A single histidine, the only one in its chain, sits on a strand of the target, a MarR family transcriptional regulator from Bacillota. The binder is a nanobody, numbered sequentially along its chain. All structures and effects described here come from computation, and none has been confirmed by experiment.

Target sequence: MNTELIKGADTISMFCRLNINMKKDLPIRSSEMGLLILINQSDKLVTPVIAADFFKVKKPMITAMVSNLIRQGYIDKIPSQEDKRSFSLHLTEKASQLVEDTFSEYMKTLELLRNKLGDLDFGKLIALLEKSNSILLEEKSNG

Starting nanobody: QVQLQESGGGLVQAGGSLRLSCAASGNTRYIHVMGWYRQAPGKEREFVAAITRKGATEYADSVKGRFTISRDNAKNTVYLQMNSLKPEDTAVYYCASGSGSYWGQGTQVTVSS

A model of the two together, with the target as the first chain:
């Protein structure tokens, strides 16, 4: 058994859990929160196709997430003029408030890590994560 | 808790220009998207243009290239610059937040031939 790989898996799992649990009782799923953040941060109109491409999932998954978020009052649709059967996704006031509160807590966590690790070690961490993400995306494209 | 006030409508000859303004007041911090809709007599209300807080824009095909939406976040105001106006653009123009959560009272635009 590869002890280093098992420790790595456990360490990565713990890191993700600690970073995701910035607020204990989010009213929506983490994946749905990710979609709201994408919409909030995008400098382009977000359609279900764009969201599916960003998250590397199939469009029906995005459709289900959108339906849930509309029902809960987090997202509105506006018809897209490039595809008459398509629409752009926009945050309601309720969603904008949730995203702002959640994003602020996430930034506090990153700032704490930067302060405690120091600029050099924090920079190395981020660079290694970016490199790792690139490797994994390339393998997904080749598979 | 959000009030929208349109201004800038009026009468103009075909080929002319108008600039509509929509001032938002009240609890505007969390409004992600604002836009313009219009309704001609005897027709359904139709989408004209929208702009997000980050500046992403969407236009109806009928106005694309002639109308420009912009916003001034410091003033909580959205503008619709309407150029090359046609009689078909005659309508009441409504400012809206989101897909219609808040509406202004409307401003009349009349384009004479």
């Amino acid at each position: 058994m590869n002890t280093e790989l098992i420790k790595g898996a456990d360490t990565i799992s713990m890191f993700c859990r600690l970073n995701i649990n910035m607020k204990k009782d989010l009213p929506i799923r983490s994946s749905e929160m990710g979609l709201l953040i994408l919409i909030n941060q995008s400098d382009k109109l977000v359609t279900p196709v764009i969201a599916a491409d960003f998250f590397k999932v199939k469009k029906p998954m995005i459709t289900a997430m959108v339906s849930n978020l509309i029902r809960q009052g987090y997202i509105d649709k506006i018809p897209s003029q490039e595809d008459k059967r398509s629409f752009s996704l926009h945050l309601t006031e309720k969603a904008s408030q949730l995203v702002e509160d959640t994003f602020s807590e996430y930034m506090k966590t990153l700032e704490l890590l930067r302060n405690k690790l120091g600029d050099l070690d924090f920079g190395k961490l981020i660079a290694l994560l970016e490199k790792s993400n690139s490797i994994l995306l390339e393998e997904k494209s080749n598979g | 808790q959000v009030q929208l006030q349109e201004s800038g409508g009026g009468l103009v000859q075909a080929g002319g220009s108008l600039r509509l303004s929509c001032a938002a007041s009240g609890n505007t911090r969390y409004i992600h998207v604002m836009g313009w809709y219009r309704q001609a007599p005897g027709k359904e209300r139709e989408f004209v243009a929208a702009i997000t807080r980050k500046g992403a824009t969407e236009y109806a095909d009928s106005v694309k290239g002639r109308f420009t939406i912009s916003r001034d976040n410091a003033k909580n105001t959205v503008y619709l610059q309407m150029n090359s106006l046609k009689p078909e653009d005659t309508a009441v123009y409504y400012c809206a937040s989101g897909s219609g959560s808040y509406w202004g009272q409307g401003t009349q635009v009349t384009v004479s031939s």

## Y30->R

Y30->R, in the binder's CDR1, is predicted to be deleterious relative to the starting design. It trades an aromatic ring for a flexible positive charge. Neither design settles into a reliable pose, so contacts cannot explain the result.

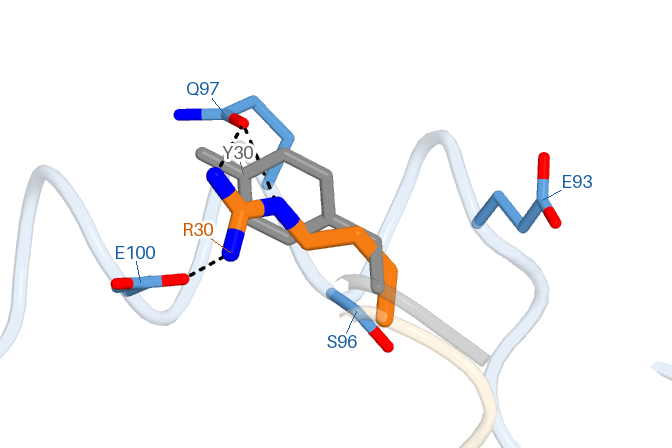
Y30->R near target E93, S96, Q97 and E100, with the old side chain gray, the new one orange and target residues blue. Only one of the repeated predictions is pictured each time, with dashes for its possible hydrogen bonds; the text follows the consensus of the predictions, so the two can differ.

## Y30->F

Y30->F also ranks worse than the start. Only the hydroxyl is removed, but the binder's placement is too uncertain to say what that group does.

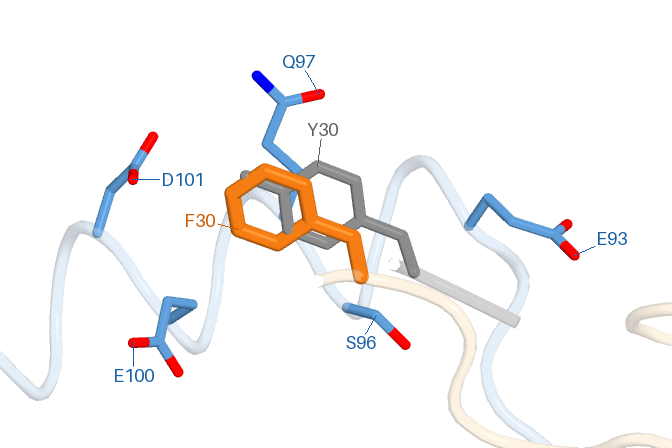
Y30->F near target E93, S96, Q97, E100 and D101.

## Y30->G

The Y30->G mutant comes out behind in the prediction. Glycine removes the side chain and loosens the backbone, and the model still finds no convincing pose.

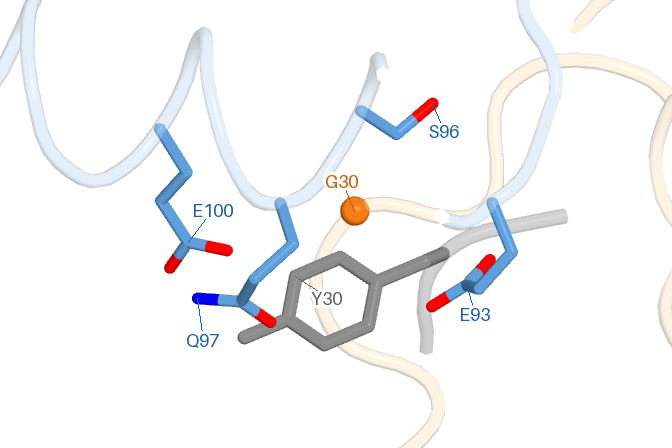
Y30->G near target E93, S96, Q97 and E100.

## S101->G

S101->G, in CDR3, is computed to be unfavorable. The loop loses a hydroxyl, with no dependable contacts on either side of the change to interpret.

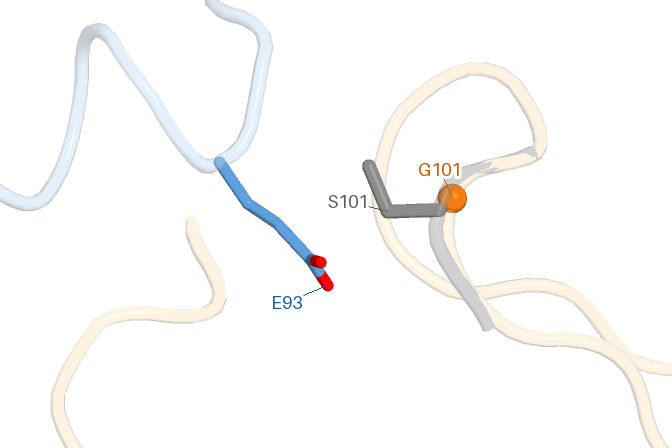
S101->G near target E93, with the old binder overlaid on the new pose.

## E58->T

E58->T, in CDR2, is predicted to be beneficial and becomes the best design so far. A defined pose appears, with binder T58 resting against target L45 and hydrogen bonding to the backbone of target P79. Threonine's methyl and hydroxyl plausibly suit this mix of nonpolar surface and exposed backbone better than a long, charged glutamate.

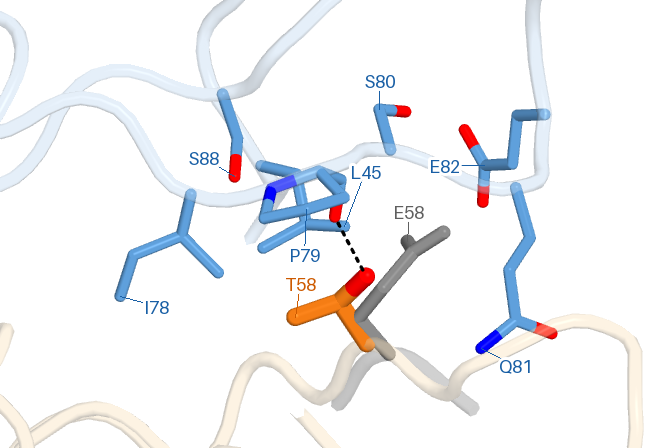
E58->T near target L45, I78, P79 and Q81.

## Y102->F

Y102->F, in CDR3, ranks far worse than the E58->T design. The tyrosine lies against target E93, and with phenylalanine the pose becomes uncertain. The hydroxyl may make the ring a better neighbor for an acid, although no hydrogen bond is seen.

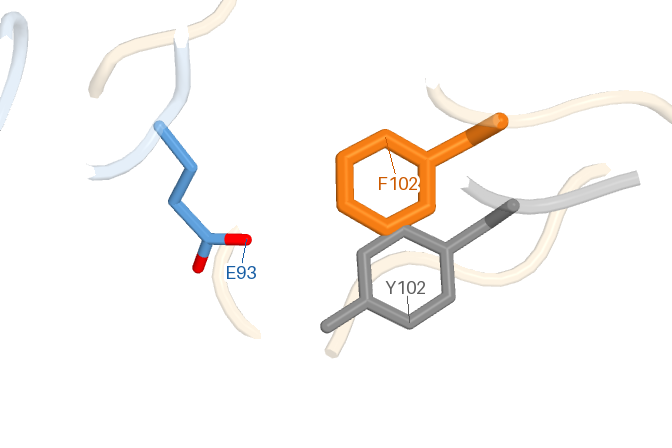
Y102->F near target E93.

## Y30->A

Y30->A is predicted to diminish binding sharply. In the best design so far, binder Y30 covers target E93, S96, Q97 and E100 along a helix, and its backbone hydrogen bonds to S96. Alanine leaves no reliable pose, probably because a methyl covers too little of that surface.

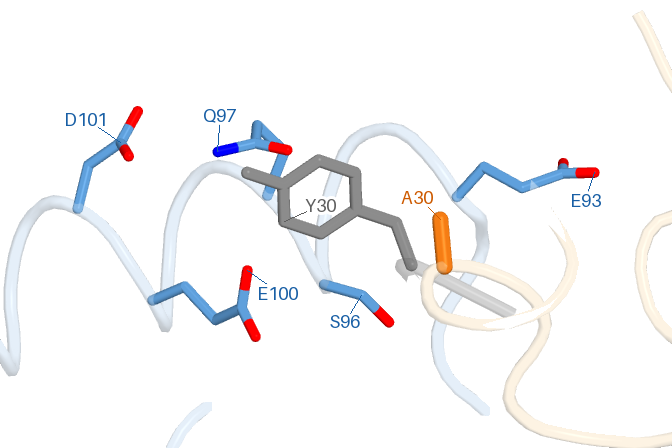
Y30->A near target E93, S96, Q97 and E100.

## G98->S

G98->S, in CDR3, comes out behind in the prediction. The glycine only grazes target D76 and I78, and the serine mutant has no well-defined placement. Such light contacts do not explain the loss.

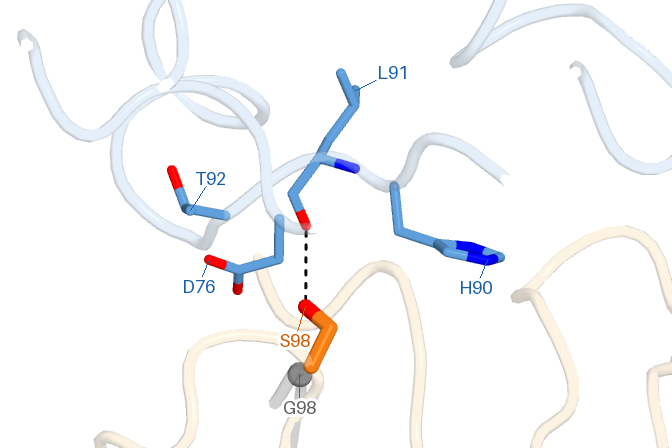
G98->S near target D76, H90, L91 and T92.

## A56->K

A56->K, in CDR2, is computed to be strongly unfavorable. The alanine nestles against K44 and L45 in a target loop, and the pose dissolves with lysine. Crowding or repulsion from target K44 could be responsible.

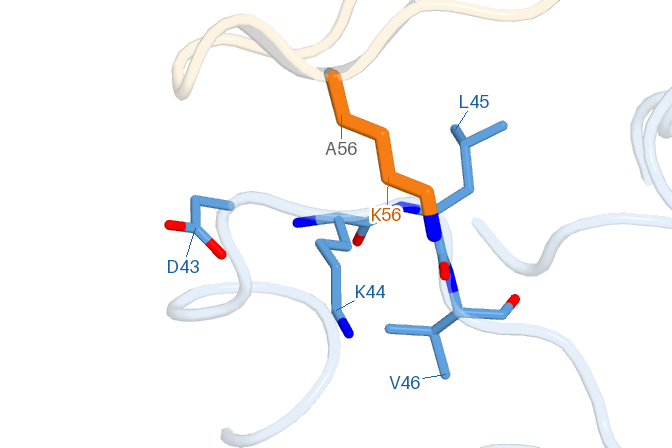
A56->K overlaid on the earlier design's pose, near target D43, K44 and L45.

## H32->Y

H32->Y, in CDR1, is predicted to be highly deleterious. Binder H32 sits against target H90 and L91 and hydrogen bonds to the L91 backbone, whereas the mutant cannot be placed with confidence. The larger tyrosine probably cannot put its polar group where the histidine's ring nitrogen sits.

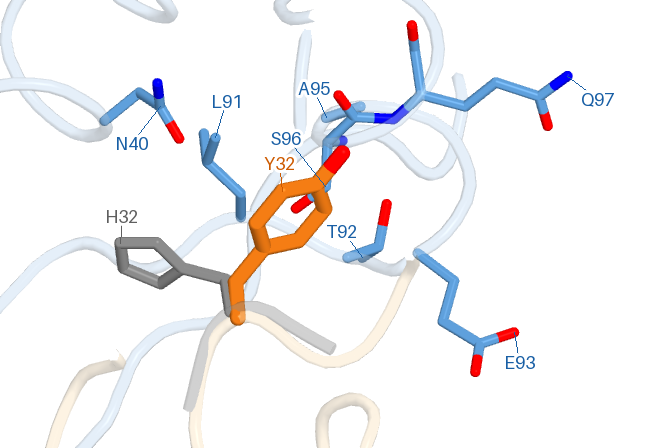
H32->Y overlaid on the earlier design's pose, near target N40, L91, T92 and E93.

## Y30->L

Y30->L is predicted to boost binding and joins T58 in the best design so far. Leucine keeps the contacts with target E93, S96 and Q97 and the backbone hydrogen bond to S96, giving up only E100. Together with the alanine result, this suggests that the helix needs some bulk here but no ring. Arginine, phenylalanine and glycine were tried before a pose emerged, so they compare less directly.

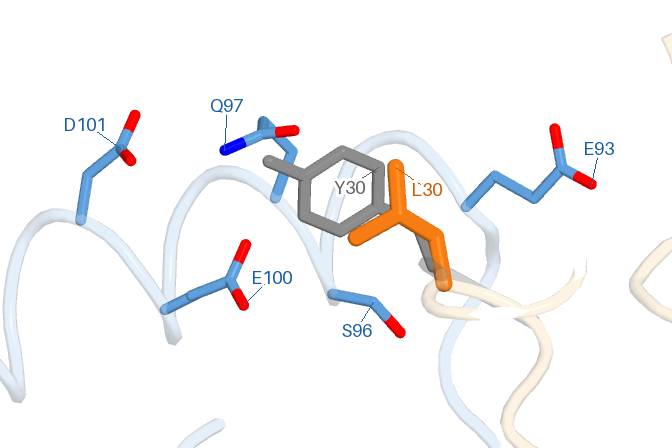
Y30->L near target E93, S96, Q97 and E100.

## Y59->F

Y59->F, in CDR2, is predicted to be neutral and is not kept. The tyrosine just brushes target Q81, while phenylalanine makes no consistent contact. The hydroxyl seems to matter little at this edge of the interface.

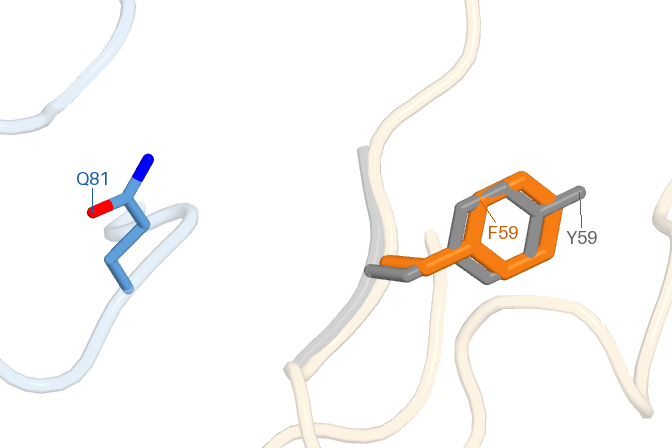
Y59->F near target Q81.

## V33->T

V33->T, in CDR1, comes out ahead in the prediction and is carried forward. Valine lies against target I78 and H90. Threonine gives up I78 but stays against H90 and hydrogen bonds to it, while binder R53 gains a hydrogen bond to target N40. The likely advantage is a hydroxyl for the histidine within nearly the same shape as valine.

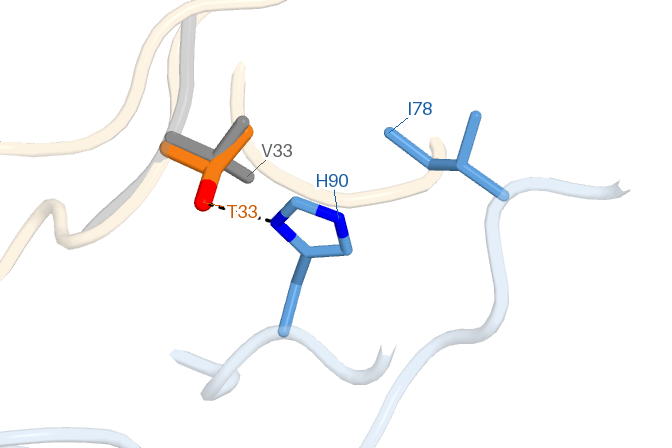
V33->T near target I78 and H90.

## A56->E

A56->E ranks far worse than the best design so far. Alanine's contacts with target K44 and L45 again give way to an uncertain pose, even though glutamate could in principle pair with K44. Since both charges fare badly, limited room or the cost of burying a charge is a likelier cause than repulsion from K44 alone.

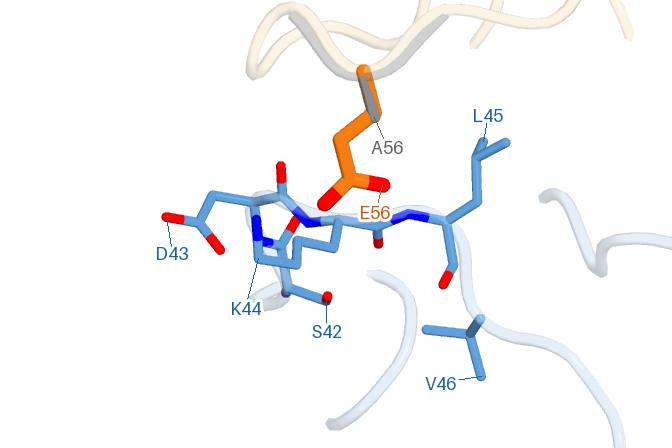
A56->E overlaid on the earlier design's pose, near target D43, K44 and L45.

## T33->R

T33->R is computed to be very unfavorable. Threonine's close fit and hydrogen bond with target H90 disappear along with the pose. Arginine can donate hydrogen bonds, but is probably too long for this spot.

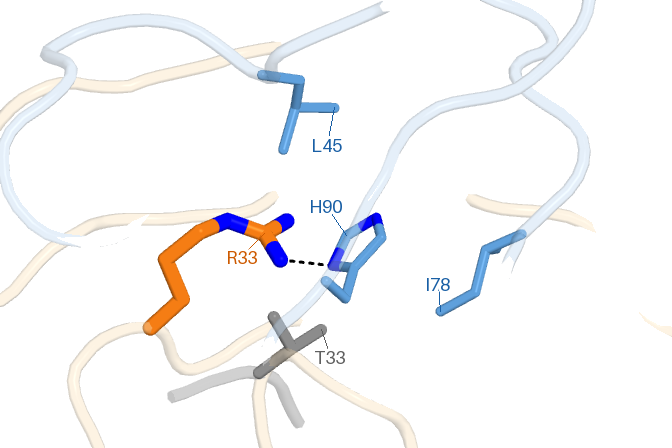
T33->R near target L45, I78 and H90.

## T33->A

T33->A is predicted to diminish binding greatly. Alanine still touches target H90 but cannot hydrogen bond to it. The bond from binder R53 to target N40 also goes, and a new one from binder S101 to target E93 does not compensate. Smallness alone seems insufficient: position 33 appears to benefit from both threonine's branched shape and its hydroxyl.

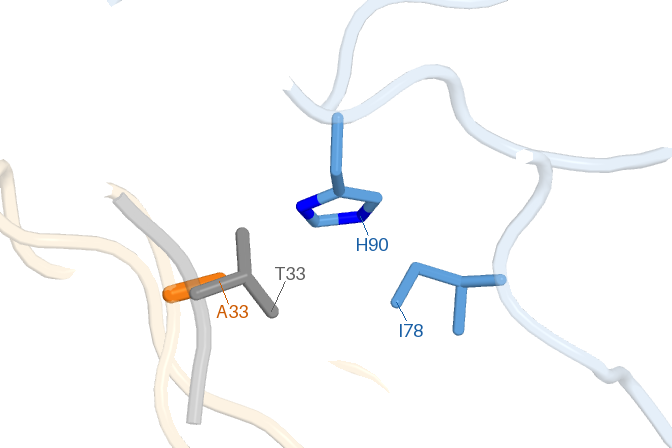
T33->A near target I78 and H90.

## G98->S with L30 and T33

G98->S, now made alongside L30 and T33, is predicted to be beneficial and is kept. Here glycine grazes only target D76, while serine lightly touches D76, I78, H90 and L91. Binder S101 also gains a hydrogen bond to target E93, and binder Y102 regains contact with that residue. Serine may help by settling CDR3, since its own contacts are faint. The same change ranked worse earlier, so its value seems to depend on one or both of the intervening CDR1 changes.

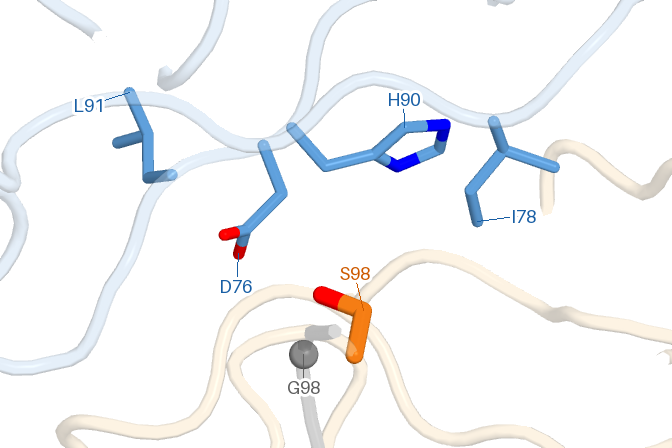
G98->S near target D76, I78, H90 and L91.

## What the target wants

The best design overall combines E58->T, Y30->L, V33->T and G98->S. It ranks far better than the start, with a moderately confident predicted interface.

Final nanobody: QVQLQESGGGLVQAGGSLRLSCAASGNTRLIHTMGWYRQAPGKEREFVAAITRKGATTYADSVKGRFTISRDNAKNTVYLQMNSLKPEDTAVYYCASSSGSYWGQGTQVTVSS

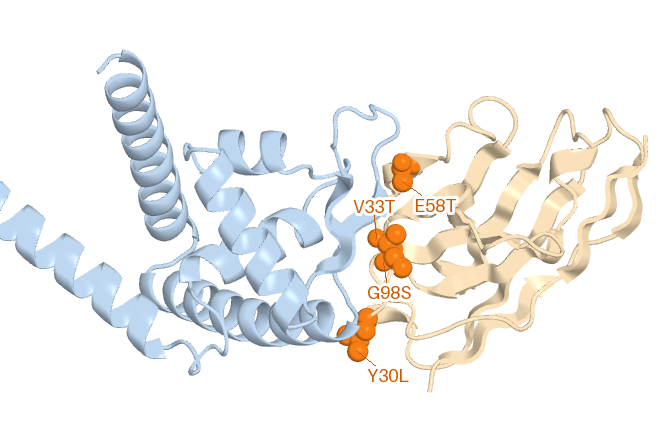
The final complex, with the target pale blue, the binder pale orange and side chains that differ from the start as orange spheres.

The predictions favor a CDR1 that spans the target's H90 strand and the helix beside it. Binder position 33 does best with threonine, compact and able to hydrogen bond to target H90. Position 32 prefers histidine to tyrosine; in the final model it lies against target L91 and bonds to the backbone of target I39. Position 30 favors leucine, a medium-sized nonpolar side chain, against target E93, S96 and Q97.

In CDR2, the predictions favor a small, uncharged residue at 56 against target K44 and L45, and threonine over glutamate at 58, although T58 is not among the final model's main contacts. In CDR3, they favor tyrosine at 102 beside target E93, and serine at 98 once L30 and T33 are present.

Other modelled contacts remain untested by any change. Binder R29 forms a salt bridge with target E100, R53 bonds to target N40, and K54 lies along target Q41 to D43. Binder I31 touches target E93, and S99 bonds to target D76 and E93. From the framework, F47 and K64 reach target I78 and Q81, respectively.

The predictions argue most strongly against long, charged side chains at binder positions 33 and 56, alanine at 30 or 33, a larger ring at 32, and removal of the hydroxyl at 102.